The target is a DUF3168 domain-containing protein, or one domain of it: MTDLAGELRAVLLTRLRECEAFSKGVAGAIADQERDEYPFAWVAVTQSVERPELLATVHVWVREGHAAAVQLVQAAQAALSDAPSIKNASIASWSLSHSEFRYDNDHEAQHGIARFLAEFVDCPDSGSTPDQPS

The starting binder is a 73-residue minibinder: MKTSEELKKEILEYVENAEKNGEWDNIPGLFEIFDDSNSVSVTISYGKDPDVLILDFYFDDGSELRVIFRKLQ

Co-folded model of the target and the binder:
């Protein structure tokens, strides 16, 4: 079983960390671990059971208000605007589906997300044939 | 602190002006209207039509406001 979600997540994290407009706006971490310093960011990727699709979600937590949360999410959208490349599949389409903004009482911060949909096809060049998940 | 009705009025006026001026993509400026209110939630949807942007605002009194931008020209 090929971990396409993990591959995609790693590529997206690299792009976010290398994008100055986004990474300068995140005083905390751009990581898979929650941090206490704000703003911080998180990336989650899930693979669809029924379709050759990956759903990528970028999360930001910001304490400076709604406009600041939007600006940071927009920086992430710009950093991720081009379709990513991964080793074990070809990304056939890449699109921003929506963003959401809501106050997170647990973090006492604005929580913003941007959600991307990737459609993929199996990569013939890797020589790997993924087993079909049921 | 502004009420949900005051916020809706300001949002609609902003959107009307943005459409007239072709400046609908200044979403941060729109969000400044409610920077002081933690109770406003927003979903921005990107539909199959790339010329359409849908914003749904949710207020603490349970009311909603939908704004639909269509990029024309």
């Amino acid at each position: 079983m090929t971990d396409l979600a993990g591959e995609l997540r790693a590529v997206l994290l690299t792009r976010l960390r290398e994008c100055e407009a986004f990474s300068k706006g995140v005083a905390g971490a751009i990581a898979d671990q929650e941090r206490d310093e704000y703003p911080f960011a998180w990336v989650a990727v899930t693979q669809s059971v029924e379709r050759p699709e990956l759903l990528a979600t970028v999360h930001v937590w910001v304490r400076e208000g709604h406009a600041a949360a939007v600006q940071l999410v927009q920086a992430a959208q710009a950093a991720l605007s081009d379709a990513p490349s991964i080793k074990n599949a070809s990304i056939a389409s890449w699109s921003l589906s929506h963003s959401e903004f809501r106050y997170d009482n647990d973090h006492e911060a604005q929580h913003g997300i941007a959600r991307f949909l990737a459609e993929f096809v199996d990569c013939p060049d890797s020589g790997s044939t993924p087993d079909q998940p049921s | 602190m502004k009420t949900s009705e005051e916020l809706k009025k300001e949002i609609l006026e902003y959107v009307e002006n943005a459409e007239k001026n072709g400046e609908w993509d200044n979403i941060p400026g729109l969000f400044e209207i409610f920077d002081d209110s933690n109770s406003v939630s927003v979903t921005i949807s990107y539909g199959k039509d790339p010329d359409v942007l849908i914003l749904d605002f949710y207020f603490d009194d349970g009311s909603e406001l939908r704004v639909i931008f269509r990029k024309l020209q």

The site combines a target helix, carrying H66, A67, V70, Q71 and Q74, with a target strand running from L96 to Y103. The binder's second helix lies against the target helix, and its first strand pairs with the target strand through backbone hydrogen bonds.

All structures and effects of sequence changes described here come from computational prediction, not measurement. Each mutant is made from, and compared with, the parent sequence, meaning the best design so far.

## Mutant 1: D35Y, S41Q

Together, D35Y and S41Q sharply decrease predicted affinity. In the parent sequence, binder D35 hydrogen-bonds to the backbone of target H66 and A67, while binder S41 rests against target R102. The mutant cannot be placed reliably. Aspartate suits the exposed backbone NH groups at the start of a helix, so losing this cap is a plausible cause, though S41Q may contribute.

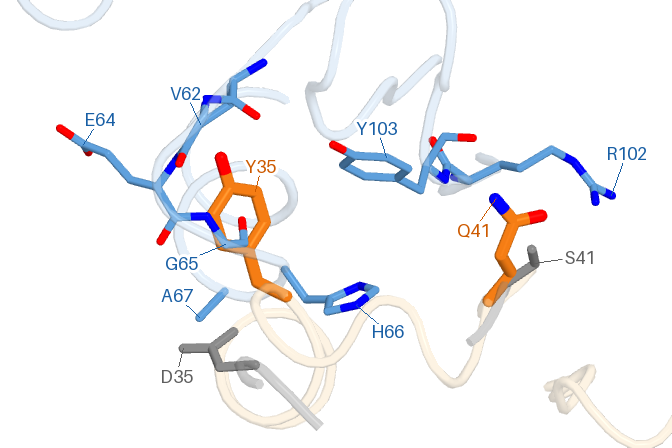
D35Y and S41Q overlaid on the parent's pose near target H66, A67 and R102, with old side chains gray, new ones orange and target residues blue. In every panel, a dashed line is a polar contact in that particular model; some don't hold up in repeat predictions, and the text doesn't count them.

## Mutant 2: F31L, D35K

With F31L and D35K, the modelled interaction gets much weaker. Binder F31 normally bridges the site, touching H66, A67 and V70 on the target helix and F101 on the target strand. No dependable binding mode remains. Leucine may underfill that space, and lysine cannot accept the hydrogen bonds that aspartate does.

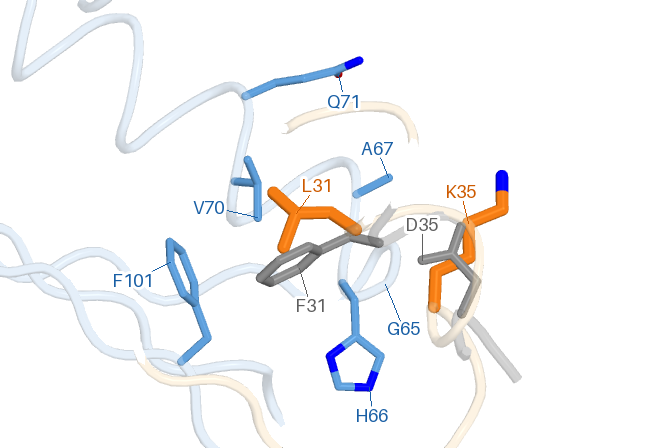
F31L and D35K overlaid on the parent's pose, beside target H66, A67, V70 and F101.

## Mutant 3: G29S, Y46H, L72I

Combining G29S, Y46H and L72I greatly decreases predicted affinity and leaves the binder's placement uncertain. Of the original residues, only Y46 steadily touches the target, lying along its L96, S97 and H98. The smaller, more polar histidine is therefore the main suspect, although it is not tested alone.

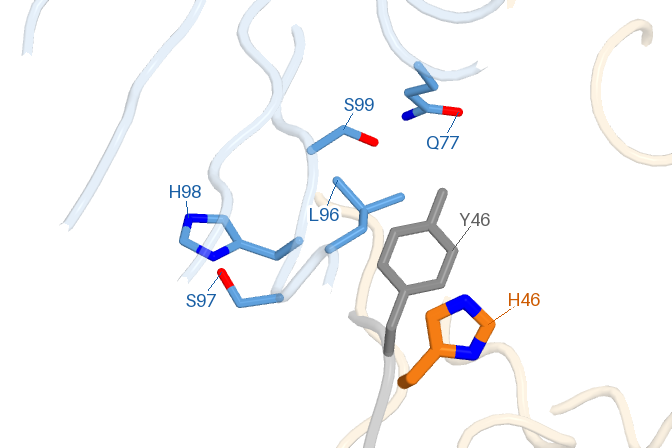
Y46H overlaid on the parent's pose, with target L96, S97 and H98.

## Mutant 4: F34Y, N38H

The replacements F34Y and N38H make the modelled interaction far weaker. In the parent sequence, binder F34 leans on target H66 and binder N38 on target Y103. An added hydroxyl or a bulkier loop residue might fit poorly, but the predicted complex is too uncertain to tell.

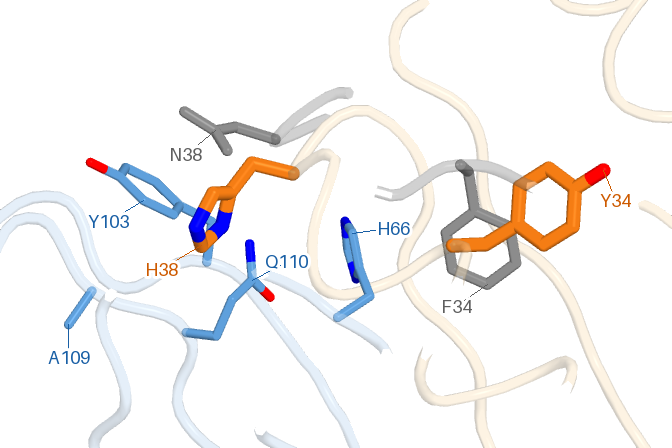
F34Y and N38H overlaid on the parent's pose, near target H66 and Y103.

## Mutant 5: D25T, E32D

After D25T and E32D, predicted affinity decreases. Binder position 25 loses a marginal contact with target Q74, position 32 still grazes target A67, and binder D35 gains contact with target G65. These small shifts do not explain the decline.

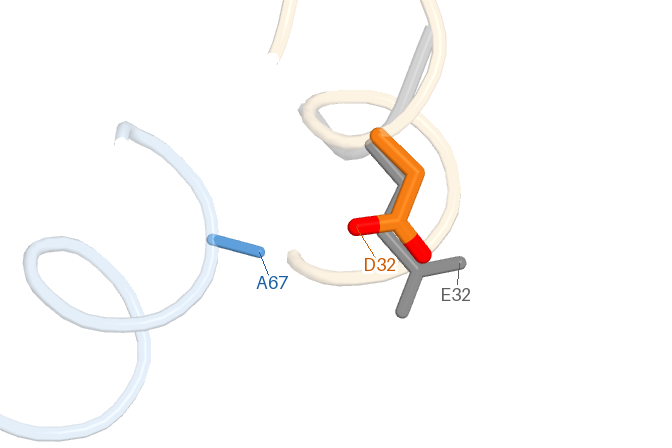
E32D beside target A67.

## Mutant 6: F34L, I44V

F34L and I44V weaken the modelled interaction considerably. Both new residues keep their partners: target H66 for binder L34, and target S99 and F101 for binder V44. However, binder F31, S41 and T43 lose their packing against target A67, R102 and E100, respectively. Smaller side chains may thus loosen an interface beyond their own positions.

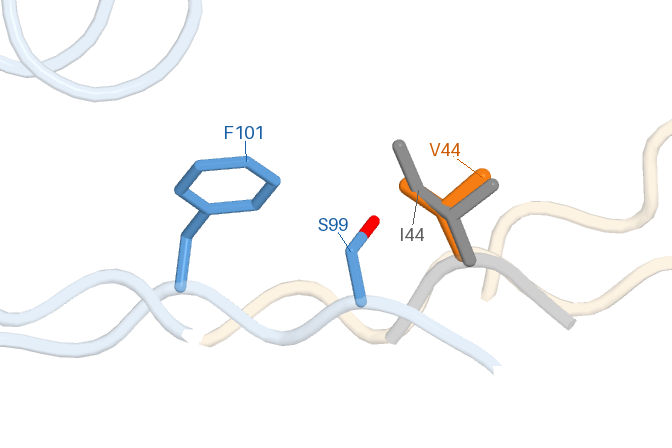
I44V with target S99 and F101.

## Mutant 7: V42R, I44G

Pairing V42R with I44G brings a steep decrease in predicted affinity. Binder V42 and I44 ordinarily pair with the backbone of target F101 and S99, but the mutant has no convincing placement. Both original residues are β-branched and favor strands, so flexible glycine and long, charged arginine may undermine that pairing.

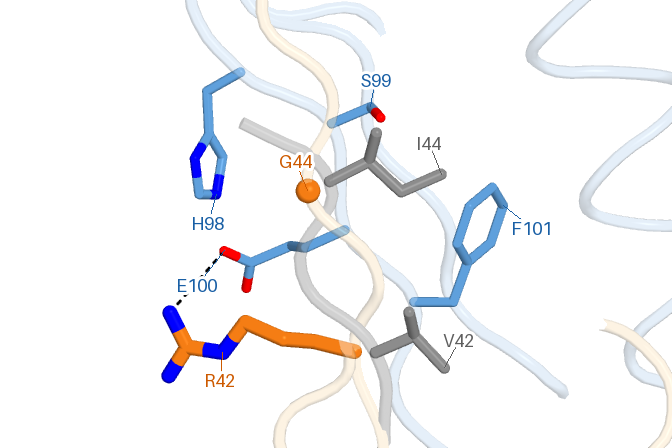
V42R and I44G alongside target S99, E100 and F101.

## Mutant 8: I27W, S41I, T43A

The mutant carrying I27W, S41I and T43A has a much weaker modelled interaction. The original residues touch target V70, R102 and E100, respectively, and no trustworthy contacts can be assigned to their successors. Tryptophan may crowd the target helix, or the other replacements may disturb packing along the strand.

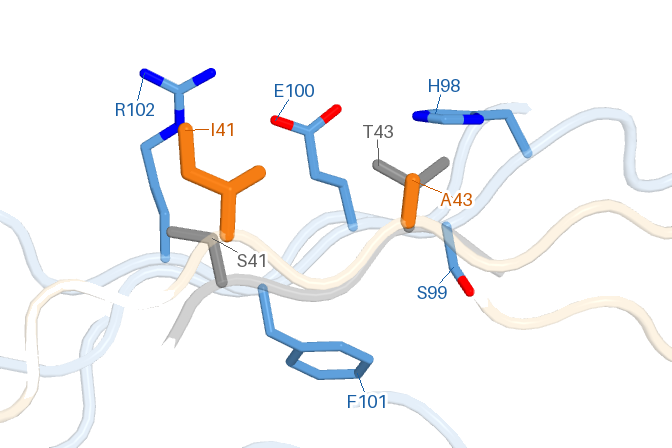
S41I and T43A opposite target E100 and R102.

## Mutant 9: E32L, I44F

With E32L and I44F, predicted affinity decreases sharply. Binder E32 only brushes target A67 in the parent sequence, whereas binder I44 sits against target F101. A phenyl ring may be too large there, though the mutant's uncertain position leaves this unconfirmed.

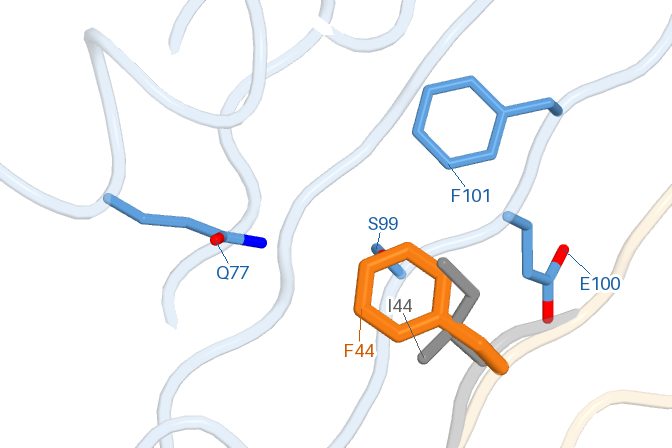
I44F overlaid on the parent's pose, near target Q77, S99 and F101.

## Mutant 10: F31L, D35N

F31L returns, now with D35N, and the modelled interaction gets far weaker. The complex is again poorly defined. Asparagine resembles aspartate in shape but lacks the charge that suits the helix start at target H66 and A67. Because mutants 2 and 10 share F31L, a smaller side chain between target V70 and F101 could also explain both.

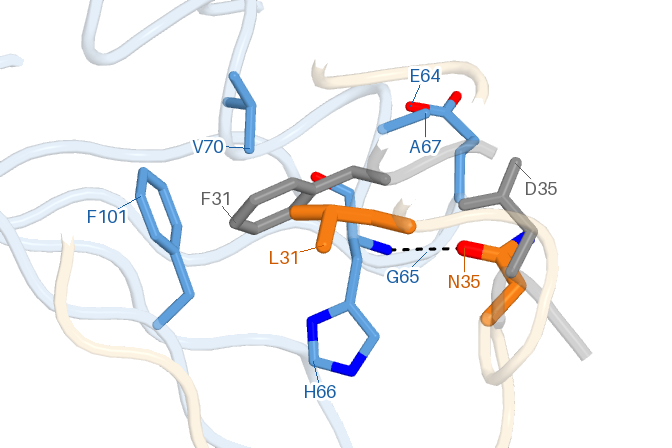
F31L and D35N with target H66, A67, V70 and F101.

## Mutant 11: I27L, S45L

With I27L and S45L, predicted affinity increases. Binder L27 keeps the contact with target V70, and L45, like serine before it, only skims target S97 and H98. Elsewhere, binder Y46 gains a hydrogen bond to target S99, while binder P28 loses contact with target Q74. A subtle repositioning may be responsible, but neither replacement can be credited alone. Both enter the parent sequence.

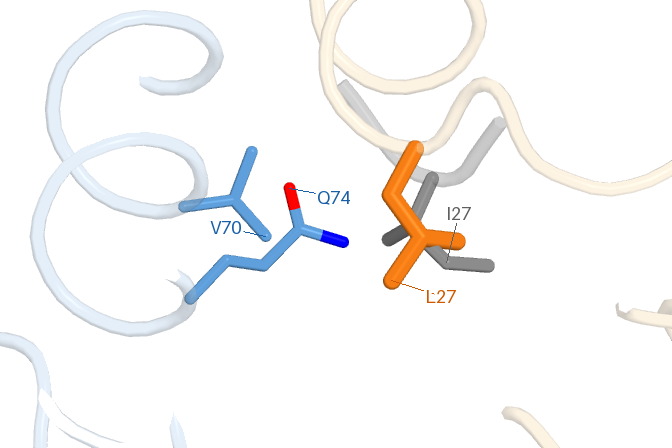
I27L beside target V70 and Q74.

## Mutant 12: P28D, S41G, L45I

P28D, S41G and L45I together greatly weaken the modelled interaction, and no reliable arrangement emerges. Binder P28 had rested on target V70 and Q71, so aspartate may put a charge against a partly hydrophobic surface. Glycine also removes the side chain that met target R102 and may loosen the binder's strand.

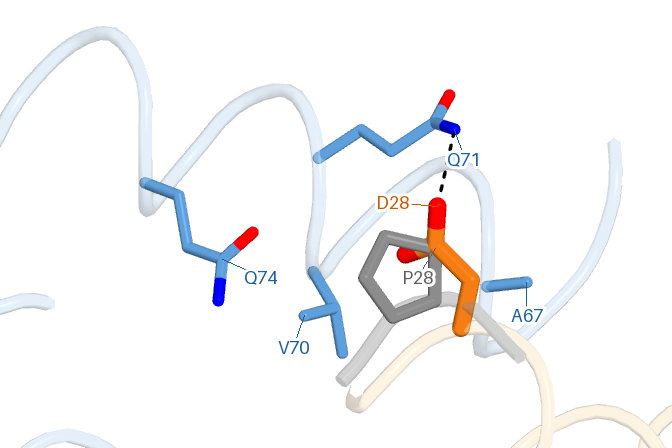
P28D near target V70, Q71 and Q74.

## Mutant 13: P28L, F31W, L45F

Introducing P28L, F31W and L45F causes a large decrease in predicted affinity. Binder W31 retains target A67 and V70 but loses H66 and F101. Binder positions 27 and 28 both lose target V70, while F45 remains peripheral. The larger side chains appear to disrupt the fit, with position 31 no longer bridging helix and strand.

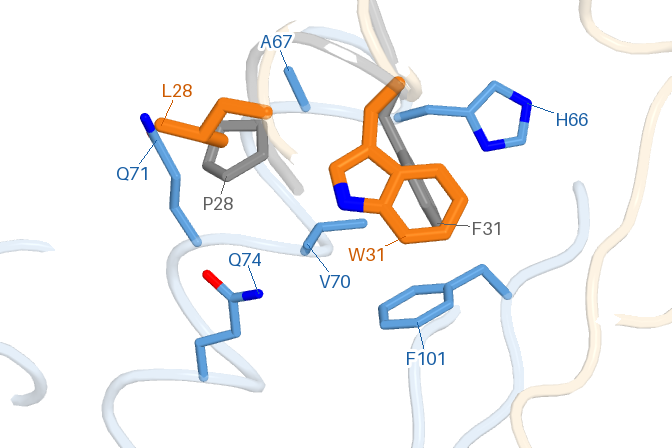
F31W and P28L with target H66, V70, Q71 and F101.

## Mutant 14: F34D, L45R, Y46F

With F34D, L45R and Y46F, the modelled interaction becomes much weaker. F34D removes the ring that covered target H66, and Y46F removes the hydroxyl from a residue that hydrogen-bonded to target Q77 and S99. Either loss, or the new charge at binder position 45, could matter, but the mutant's contacts cannot be resolved.

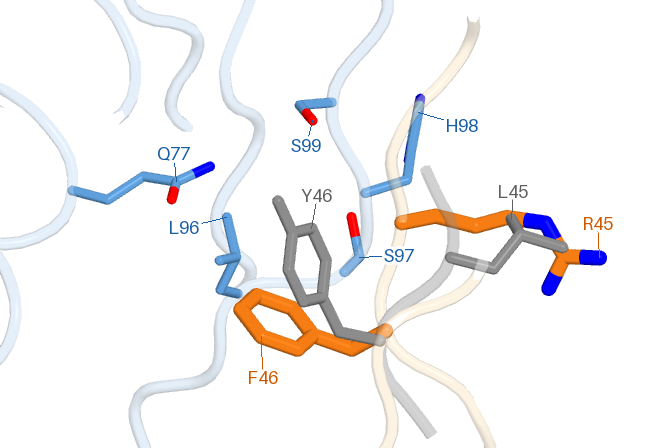
Y46F and L45R overlaid on the parent's pose, near target Q77, H98 and S99.

## Mutant 15: F31E, F34A

F31E and F34A decrease predicted affinity steeply, leaving no credible docking position. Both binder rings beside target H66 disappear, and a carboxylate takes the place facing target V70 and F101. Lost hydrophobic packing and the cost of burying a charge are likely causes.

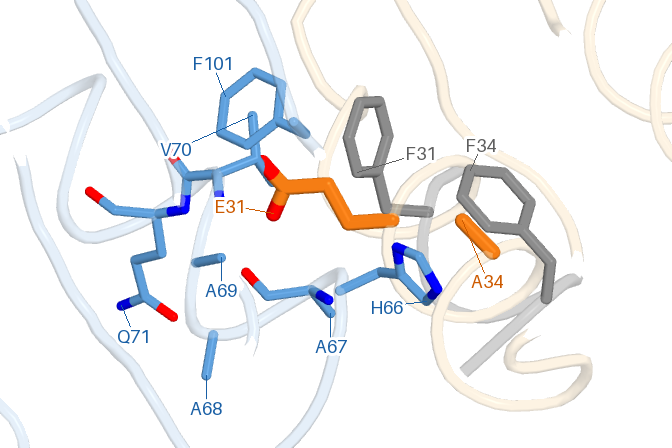
F31E and F34A overlaid on the parent's pose, with target H66, V70 and F101.

## Mutant 16: P28V, N38D, L53K

P28V, N38D and L53K together make the modelled interaction stronger. Binder V28 touches target Q71 but not V70, and its neighbors N26 and L27 gain hydrogen bonds to target Q74. Binder D38 stays against target Y103 and adds a backbone hydrogen bond to target Q110, while K53 makes no steady contact.

These gains seem to outweigh the loss of binder I44's packing against target F101 and binder Y46's hydrogen bonds to target Q77 and S99. All three replacements are carried forward, their separate contributions unknown.

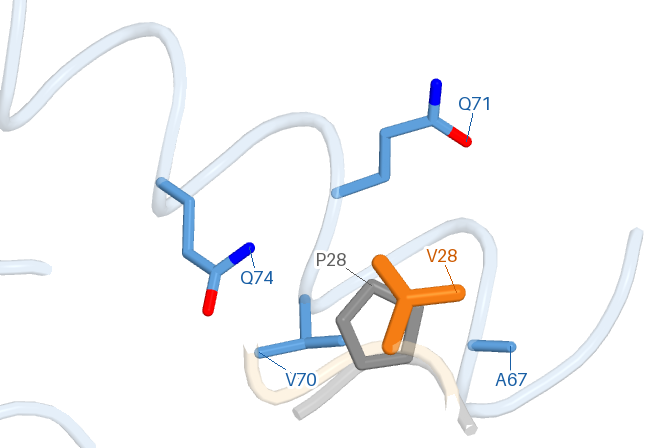
P28V beside target V70, Q71 and Q74.

## Mutant 17: V42L, I44Q

After V42L and I44Q, predicted affinity decreases greatly. In the parent sequence these positions pair with target F101 and S99, and binder V42 also packs against F101. As with mutant 7, the binder's placement becomes unreliable, suggesting that this strand favors β-branched hydrophobic residues.

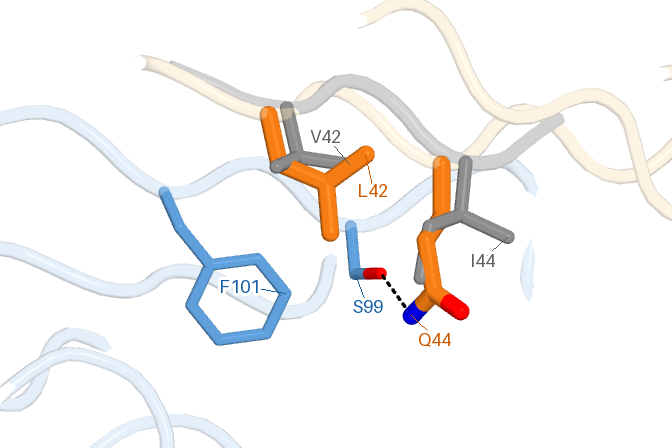
V42L and I44Q opposite target S99 and F101.

## Mutant 18: V28M, F31M

The replacements V28M and F31M leave the modelled interaction far weaker. Binder M28 reaches target V70, but M31 loses target A67 and F101. Binder N26 and L27 lose their hydrogen bonds to target Q74, and L27 leaves target V70. New hydrogen bonds from binder V40 and Y46 to target H66 and S99 apparently cannot compensate. Flexible methionine may be a poor substitute for the flat ring at position 31.

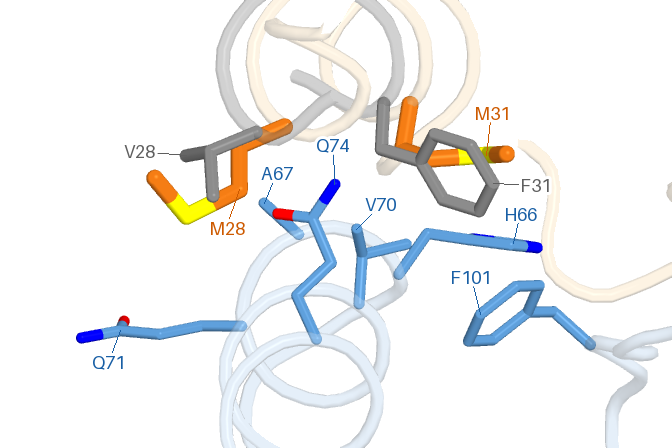
V28M and F31M with target V70, Q71, Q74 and F101.

## Mutant 19: S37Y, G47P

S37Y and G47P increase predicted affinity. Binder Y37 keeps the backbone hydrogen bond to target H66, and P47 has no steady target contact. Binder D35 gains packing against target G65, while binder V40 and Y46 gain hydrogen bonds to target H66 and Q77, respectively. Binder F31 loses target A67, and F34 loses its backbone hydrogen bond to target H66. The benefit may be indirect, through the shape or stiffness of the loops. Both replacements are kept.

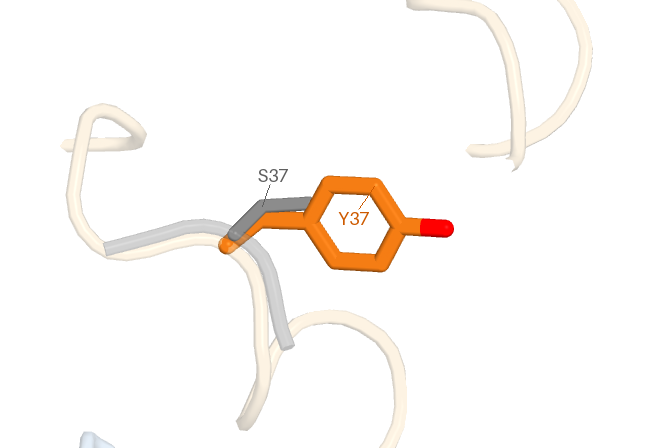
S37Y, with no target residue close enough to be drawn.

## What the target favors

The best design overall is mutant 19: MKTSEELKKEILEYVENAEKNGEWDNLVGLFEIFDDYDSVSVTILYPKDPDVKILDFYFDDGSELRVIFRKLQ

It carries I27L, P28V, S37Y, N38D, S45L, G47P and L53K. Its interface is confidently modelled, and its predicted affinity is far higher than the starting binder's.

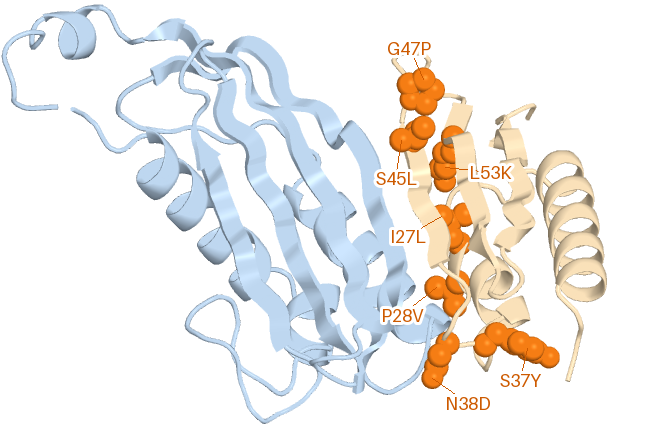
The final complex, with the target pale blue, the binder pale orange and side chains that differ from the start as orange spheres.

Every mutant combines replacements, so preferences at single positions remain inferences. Against the target helix, the predictions favor phenylalanine at binder position 31, bridging target H66, V70 and F101, and another at 34, covering target H66. They favor aspartate at 35 to cap that helix, and medium-sized hydrophobic residues at 27 and 28, with binder N26 and the L27 backbone reaching target Q74.

Along the target strand, the predictions favor backbone pairing supported by β-branched V42 and I44 in the binder. Tyrosine suits position 46, where it lies against target L96 and H98 and hydrogen-bonds to target Q77 and S99. At the other end, binder D38 meets target Y103 and Q110.

The changes to avoid, by these predictions, are resizing or charging the binder's central aromatic residues, removing its helix-capping aspartate, and placing glycine, bulky rings or long polar side chains at positions 41 to 44. Gains in predicted affinity come with replacements at the rim and in loops that leave those central residues in place.